Designing a Minibinder Against a Bacterial DUF1844 Domain-Containing Protein

The target, a bacterial DUF1844 domain-containing protein: MNETTTPEFDKHDQSLMMLALNLQTGALVQLGKLADPQSGQMRRDLEGARLSIDLLDMLKAKTKGNAHPEVAGLLSRAAMDLKLNYMDELKKERQEAAPAADAEAAPDPAPDPASDPASDEGGSPS

The starting minibinder, 93 residues long: SDDEEYEYFIKMAEQLLEQMEKMLESLEDSDDVPEDQLEQLRDLYDKLEDYAALLKDNPDDEEAEDKAFKLLKKFRKIMNEIIANNPAFFFAQ

Predicted starting complex, target first:
């Protein structure tokens, strides 16, 4: 058994942790979980997020047996968390592409009787 | 590319189940994890395995997907609690 001894937390573990956190943060932006710092918008870029997830998996494989336990745990948790978020966003994307007919949440744009005194019909243009 | 997104979705689901199983096995070998958390994780894993099988046969079942995601989030939350209390349990393979 080759990996019975856990390596000490050294400069490479520190760099690996920072790289993993950078990839995780970038993917969260691409998954719409954090606002894009450039635009301030929440965006969905599943292809970019997929790349970041694949890189984290690569880092996990590359560090197998040679990373501090805390870094290895972070890599595993980050990959798991991002995969969960990716699948959740993919599900949302499919719902948006289908008619959003969860019971057609929008009847005729309800001119809310909270009294529309004055013709509140600037209504939905559709 | 709908086929590509679906294939990647399935690949990720399979990877998650494999990761969860390995993590659970490692935790079960440890004396430091409370038994109630291990039981919760095992129960969650078993249910997720059932939902994965269901979704493989019924990929459009949104209700099953919702339930599976809730179970995944709960599994992750419990794992994060265990790791925070016992950092030596990380699972570098």
């Amino acid at each position: 058994m080759n990996e019975t001894t856990t390596p000490e937390f050294d400069k490479h573990d520190q760099s690996l942790m920072m790289l993993a956190l950078n990839l995780q943060t970038g993917a969260l932006v691409q998954l719409g979980k954090l606002a894009d710092p450039q635009s301030g918008q929440m965006r969905r870029d599943l292809e970019g997020a997929r790349l970041s997830i694949d890189l984290l998996d690569m880092l996990k494989a590359k560090t197998k047996g040679n990373a501090h336990p805390e870094v290895a745990g972070l890599l595993s948790r980050a990959a798991m968390d991002l995969k969960l978020n990716y699948m959740d966003e993919l599900k949302k994307e499919r719902q948006e592409a289908a008619p959003a007919a969860d019971a057609e949440a929008a009847p005729d744009p309800a001119p809310d009787p909270a009294s529309d005194p004055a013709s509140d019909e600037g209504g939905s243009p559709s | 590319s709908d086929d590509e997104e679906y294939e990647y979705f399935i690949k990720m689901a399979e990877q998650l189940l494999e990761q969860m199983e390995k993590m659970l096995e490692s935790l079960e070998d440890s004396d430091d994890v409370p038994e109630d958390q291990l039981e919760q994780l095992r129960d969650l894993y078993d249910k997720l395995e059932d939902y994965a099988a269901l979704l493989k046969d019924n990929p459009d079942d949104e209700e099953a997907e919702d339930k599976a995601f809730k179970l995944l989030k709960k599994f992750r939350k419990i794992m994060n609690e265990i790791i925070a209390n016992n950092p030596a349990f990380f699972f570098a393979q």

The site was helical, with a largely nonpolar patch of target residues (Met80, Leu84, Tyr86, Met87, Leu90) bordered by charged ones such as Arg50, Asp81, Lys83, Lys91 and Arg94. Binder helix 1 laid Tyr8, Phe9, Met12 and Leu16 along the patch. Helix 3 added Phe69 and Leu72, with salt bridges from Glu65, Asp66 and Arg76. Every structure and outcome here was computed, and none was confirmed by experiment.

1. In the E62V variant, predicted recognition of the target improved over the starting design. Neither glutamate nor valine made steady target contact from this helix 3 position, so the contacts did not explain the gain. This design became the running best.

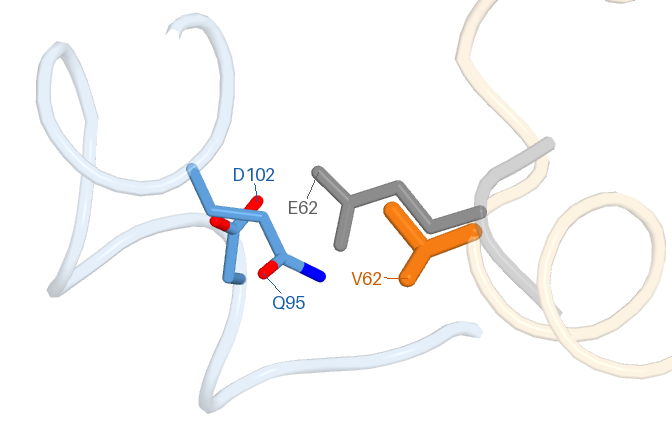
E62V near target Gln95 and Asp102, with the old binder laid onto the new pose, the old side chain gray, the new one orange and target residues blue. Throughout, dashed lines are the polar contacts of just the one model drawn; only those that persist from model to model count as bonds in the text.

2. With M12F in place, the binder was predicted to outbind the running best. Methionine on helix 1 had rested against target Ile53, Lys83, Tyr86 and Met87, and phenylalanine kept all but Met87. A rigid ring may have filled this space better, although other contacts disappeared, including binder Tyr8's hydrogen bond to target Asp54. The swap was kept.

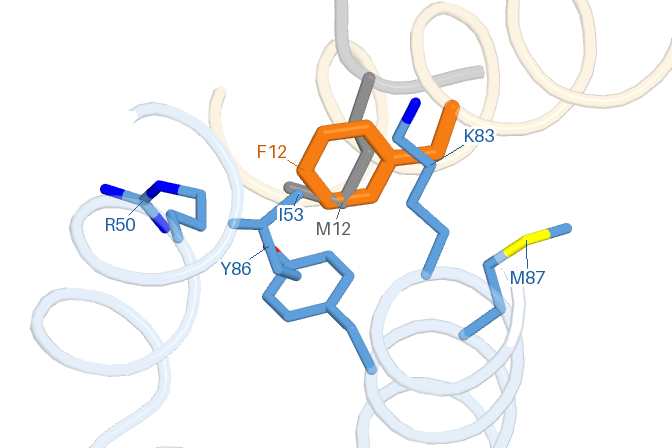
M12F with target Arg50, Ile53, Lys83, Tyr86 and Met87.

3. The computed consequence of D66Y+N80E was greatly weakened binding. On helix 3, Asp66's salt bridge to target Lys91 gave way to packing by tyrosine, while binder position 80 had no steady contact before or after. The lost charge pair was the likelier cause, and neither swap was kept.

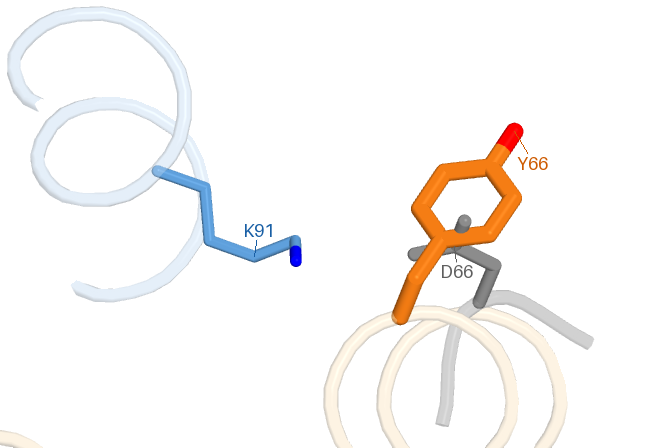
D66Y with target Lys91.

4. In the variant with D66Y alone, modelled recognition was far poorer than in the running best. Tyrosine only grazed target Lys91, where aspartate had formed a salt bridge. This swap was thus enough for a large loss without N80E, and it was discarded.

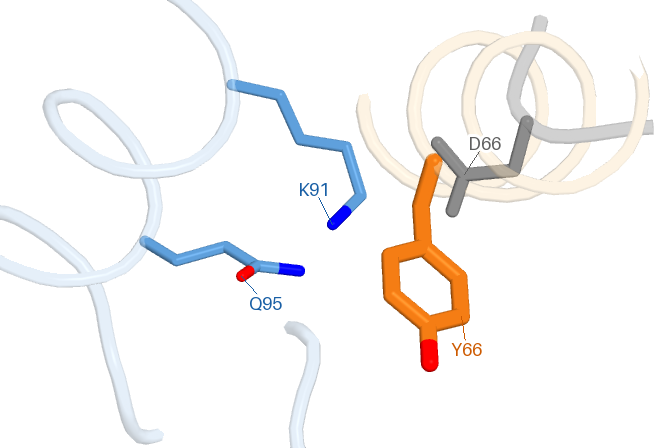
D66Y with target Lys91 and Gln95.

5. With E5W+F12W+Q19W in place, the binder was expected to fall far short of the running best. On helix 1, Glu5 had lain against target Leu90 and Phe12 against target Ile53, Lys83 and Tyr86, while Gln19 had scarcely reached the surface. The variant could not be placed reliably and was dropped. The tryptophans may have crowded the interface, but none could be blamed individually.

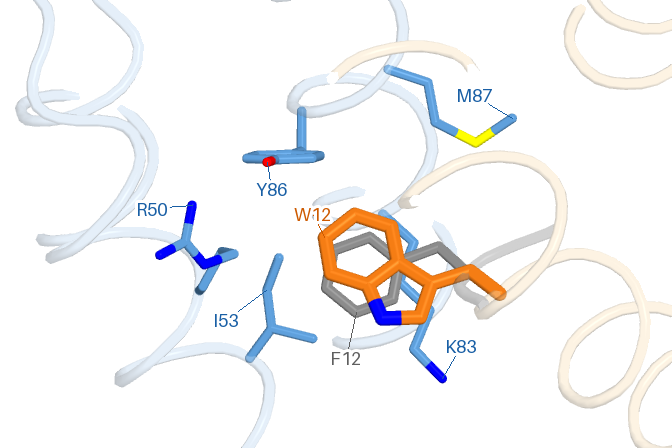
F12W, with the variant laid onto the earlier pose, among target Arg50, Ile53, Lys83, Tyr86 and Met87.

6. The predicted consequence of D66G was weakened binding. Glycine gave up the salt bridge to target Lys91, as tyrosine had, though at a smaller cost. Losses with both a tiny and a bulky neutral residue suggested that the negative charge mattered, and binder Asp66 stayed.

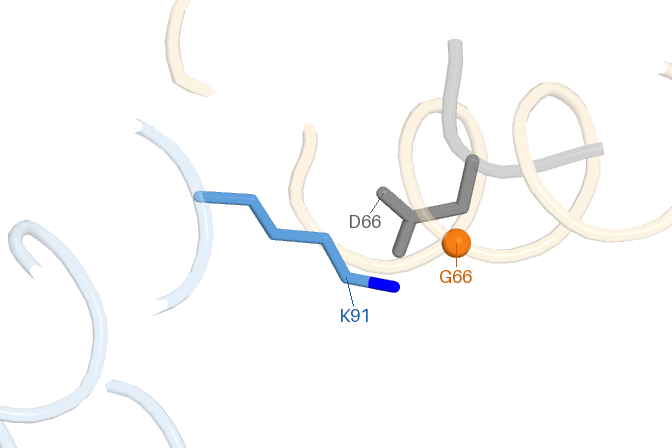
D66G with target Lys91.

7. In the L16N variant, computed recognition improved over the running best. Leucine on helix 1 had touched target Met80, Lys83 and Leu84. Asparagine let go of Leu84 but hydrogen-bonded to the Met80 backbone, and binder Gln19 gained a hydrogen bond to target Lys60. A small amide probably suited this spot because it could both pack and pair with the main chain. The swap was carried forward.

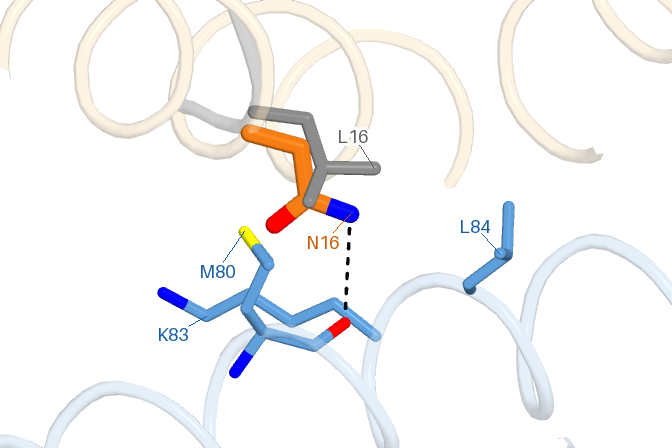
L16N, with the old binder laid onto the new pose, beside target Met80, Lys83 and Leu84.

8. With E5N+K73Q in place, the modelled binder appeared to outbind the running best. Binder Glu5 had sat near the like charge of target Glu93. Asparagine kept the contact with target Leu90, added Leu46, and hydrogen-bonded to Arg50 and, through its own backbone, to Tyr86. On helix 3, Gln73 lost the salt bridges that lysine had made to target Asp88 and Asp108. Less repulsion and new hydrogen bonds plausibly outweighed that loss, but neither swap was tested alone. Both were kept.

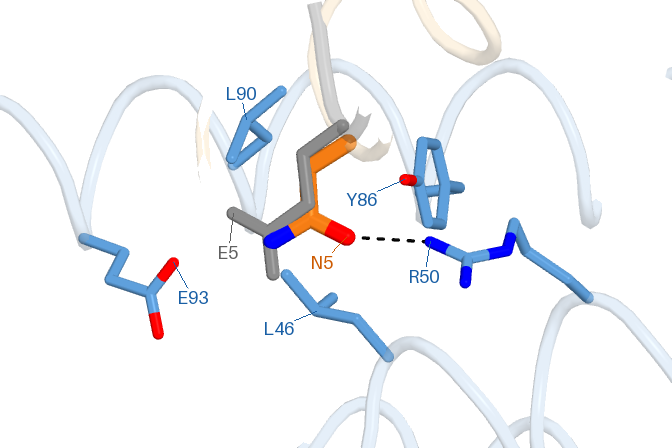
E5N with target Leu46, Arg50, Tyr86, Leu90 and Glu93.

9. The expected consequence of F91N was weakened binding. Phenylalanine on helix 4 had leaned on target Glu70, whereas asparagine met Pro69, and binder Tyr6 lost touch with target Arg94. The larger ring may have covered this end of the site better, and it was retained.

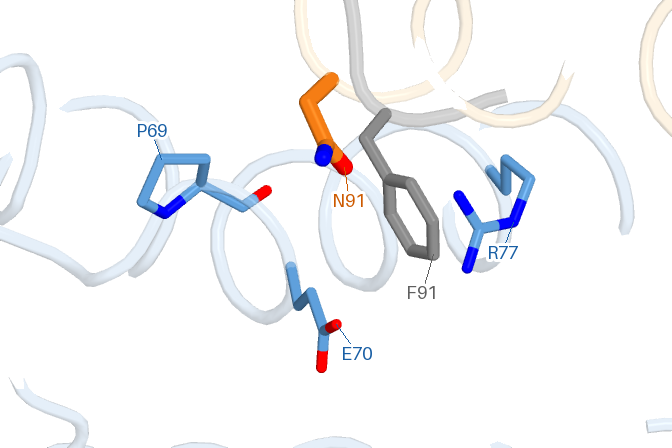
F91N with target Pro69, Glu70 and Arg77.

10. In the Y8T+F69L+I83A variant, predicted recognition was poorer than in the running best. Binder Thr8 kept tyrosine's contacts with target Arg50 and Tyr86 and added a hydrogen bond to Arg50. Binder Leu69 met target Met87, Asp88 and Lys91 as phenylalanine had, and binder position 83 had no steady contact either way. All three side chains shrank, but the contacts singled out no cause. The set was dropped.

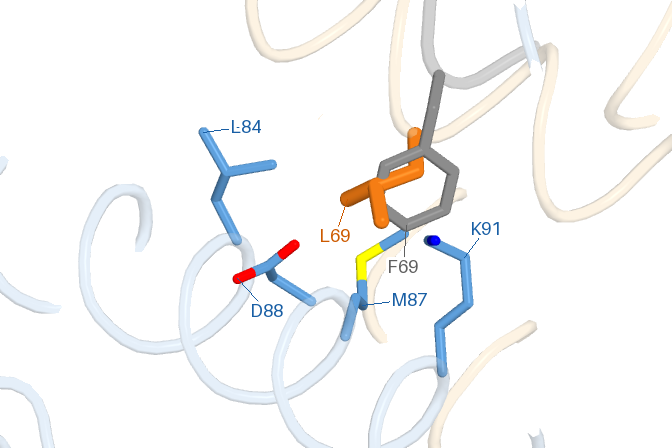
F69L with target Leu84, Met87, Asp88 and Lys91.

11. With only Y8T in place, the binder was computed to underperform the running best. Threonine again hydrogen-bonded to target Arg50, and binder Phe12 lost its contact with that arginine. The new bond apparently could not replace a broad aromatic face against target Arg50 and Tyr86, so binder Tyr8 stayed.

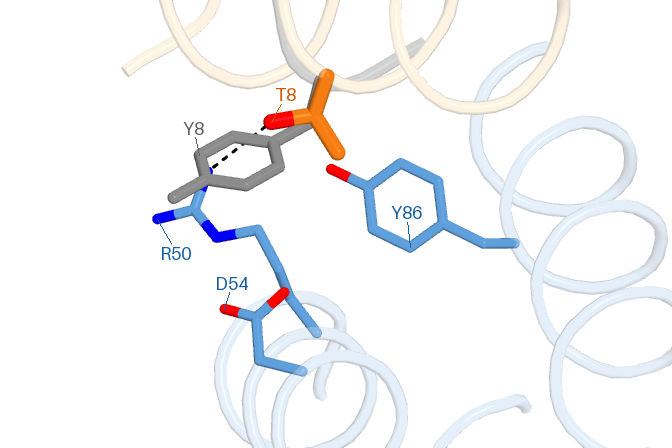
Y8T with target Arg50, Asp54 and Tyr86.

12. The modelled consequence of N80F was greatly weakened binding. Binder Asn80 on helix 3 had made no lasting target contact, yet with phenylalanine no dependable bound arrangement emerged. The contacts offered no explanation, and the swap was rejected.

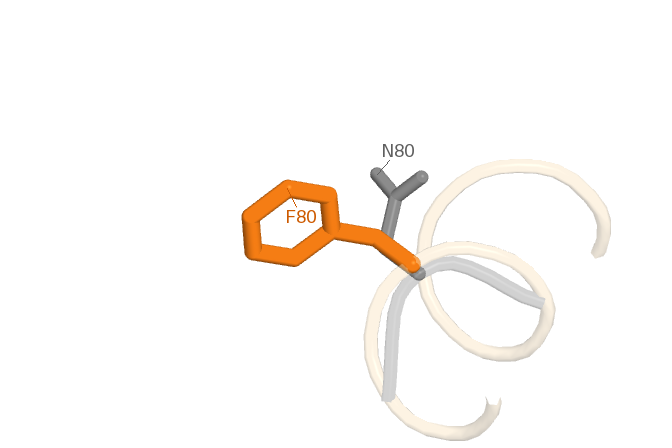
N80F, with the variant laid onto the earlier pose and no target residue close enough to draw.

13. In the K56Q+E81A+I83A variant, expected recognition was far poorer than in the running best. Binder Lys56 on helix 2 and Glu81 and Ile83 on helix 3 had all lacked steady target contacts, but the variant's placement became uncertain. An effect on the binder's own fold was possible, though unproven. None of the swaps was kept.

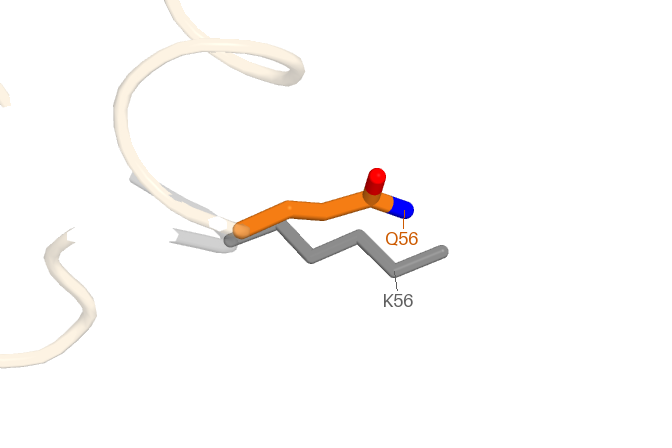
K56Q, with the variant laid onto the earlier pose and no target residue near enough to show.

14. With Q15D+F69L+L72Q in place, the binder was predicted to outbind the running best. On helix 1, Asp15 replaced glutamine's hydrogen bond to target Lys83 with a salt bridge, despite lying near target Asp57. On helix 3, Leu69 kept phenylalanine's partners, and Gln72 reached target Met87 as well as Leu84. Binder Gln73 and Phe75 also settled against target Leu84 and Met80, respectively. The charge pair or the wider packing could have helped, and all three swaps went forward together.

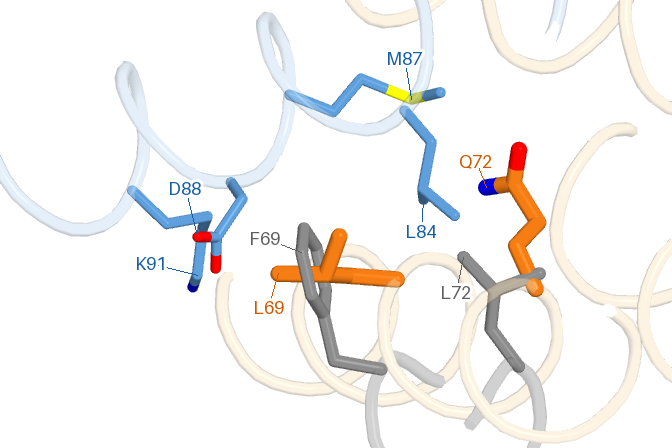
F69L+L72Q with target Leu84, Met87, Asp88 and Lys91.

15. The computed consequence of F12D+F91A was greatly weakened binding. Binder Phe12 had nestled among target Ile53, Lys83, Tyr86 and Met87, and binder Phe91 against target Glu70. Without these rings, no trustworthy pose was found. Burying a charge at position 12 was probably costly, but its share could not be separated from that of F91A. Both swaps were dropped.

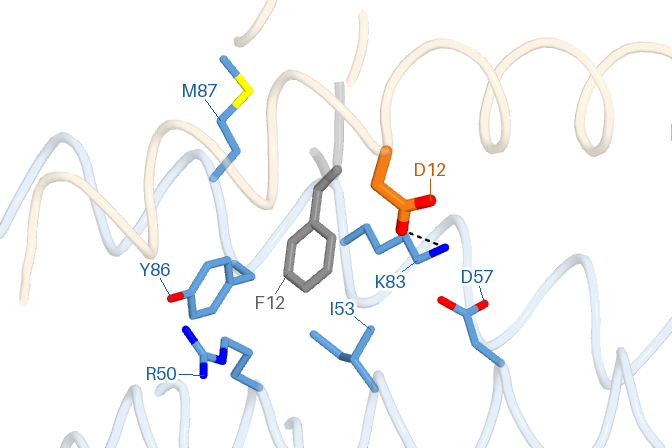
F12D with target Arg50, Ile53, Asp57, Lys83, Tyr86 and Met87.

16. In the F9L variant, modelled recognition was about equal to that of the running best. Phenylalanine on helix 1 had spanned target Met87, Leu90 and Lys91, while leucine reached only Leu90. Gains elsewhere, including a hydrogen bond from binder Tyr8 to target Asp54, may have compensated. The running best kept Phe9.

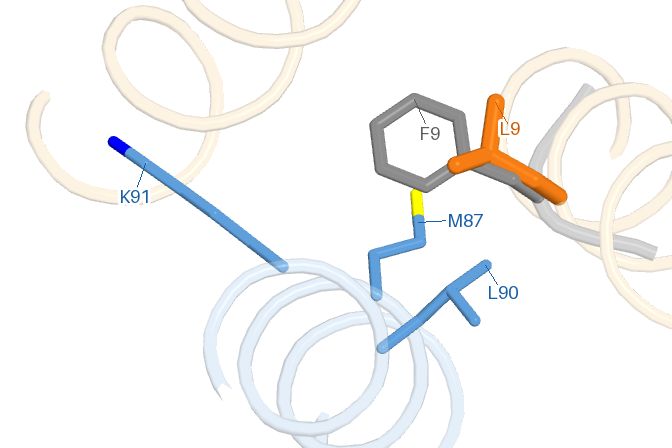
F9L with target Met87, Leu90 and Lys91.

17. With F12I in place, the binder was expected to underperform the running best. Isoleucine held on to target Lys83, Tyr86 and Met87 but missed Ile53, and binder Asn5 lost its hydrogen bonding to target Tyr86. Since methionine had also done less well than phenylalanine, shape seemed to matter here beyond nonpolar character. The swap was discarded.

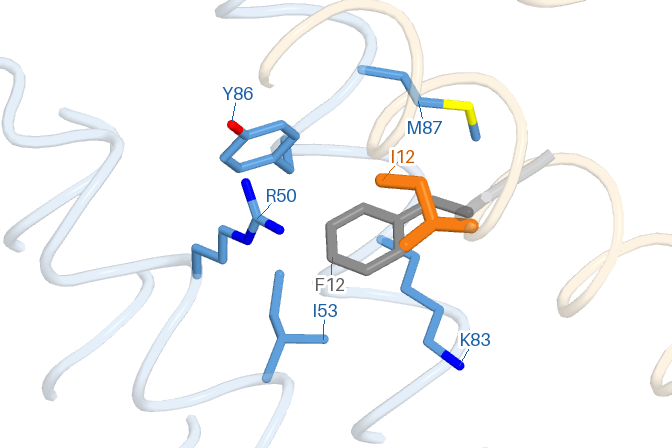
F12I with target Arg50, Ile53, Lys83, Tyr86 and Met87.

18. The predicted consequence of A13H was roughly preserved binding. Alanine on helix 1 had only brushed target Met87, and histidine packed against it. There seemed to be room for a larger side chain but little reward for it, so binder Ala13 stayed.

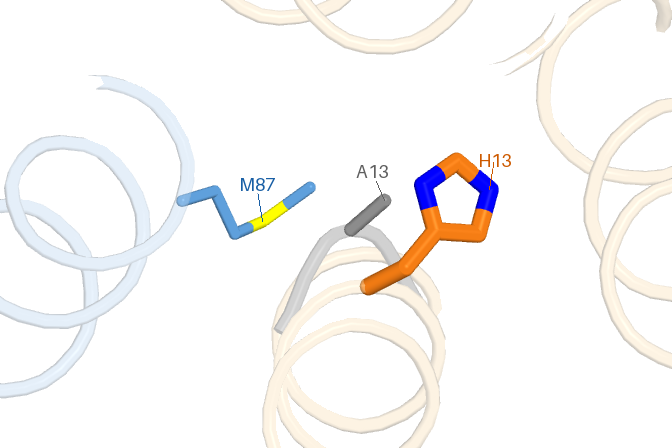
A13H with target Met87.

19. In the E65N variant, computed recognition was far poorer than in the running best. Glutamate on helix 3 had formed a salt bridge with target Arg94, which the shorter, neutral asparagine hardly reached. New packing elsewhere, such as binder Leu69 on target Leu84, apparently could not make up for the charge pair. The swap was rejected.

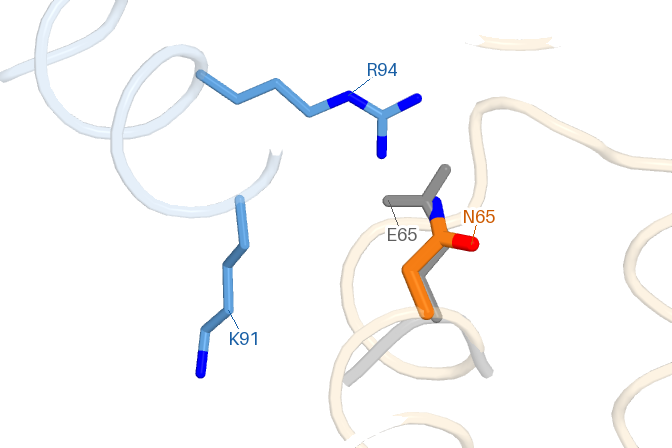
E65N with target Lys91 and Arg94.

The overall best was design 14, which carried E5N+M12F+Q15D+L16N+E62V+F69L+L72Q+K73Q. It was predicted to bind far better than the start, with a confidently modelled interface.

Its sequence: SDDENYEYFIKFAEDNLEQMEKMLESLEDSDDVPEDQLEQLRDLYDKLEDYAALLKDNPDDVEAEDKALKLQQKFRKIMNEIIANNPAFFFAQ

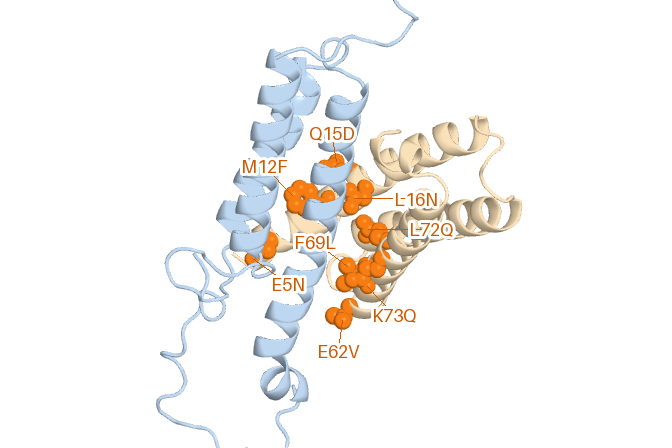
The whole final complex, with the target pale blue, the binder pale orange and side chains that differ from the start as orange spheres.

The predictions favored a binder with aromatic packing on helix 1: Phe12 among target Ile53, Lys83, Tyr86 and Met87, and Tyr8 against target Arg50 and Tyr86. Around these they favored short polar side chains. The clearest case was binder Asn16 at the backbone of target Met80, whereas binder Asn5 and Asp15 were supported only within groups of swaps. On helix 3 they favored acids, Glu65 and Asp66, facing target Arg94 and Lys91, although Asp66's salt bridge was not among the final contacts. Binder Leu69, Gln72 and Gln73, also introduced in groups, covered target Leu84 and Met87, and on helix 4 Phe91 was preferred to asparagine.

Binder position 9 tolerated leucine and position 13 histidine, without predicted gain. The changes to avoid were neutralizing binder position 65 or 66, giving up the ring at 8, 12 or 91, loading helix 1 with several tryptophans at once, and putting phenylalanine at binder position 80, even though that position had no steady contact with the target.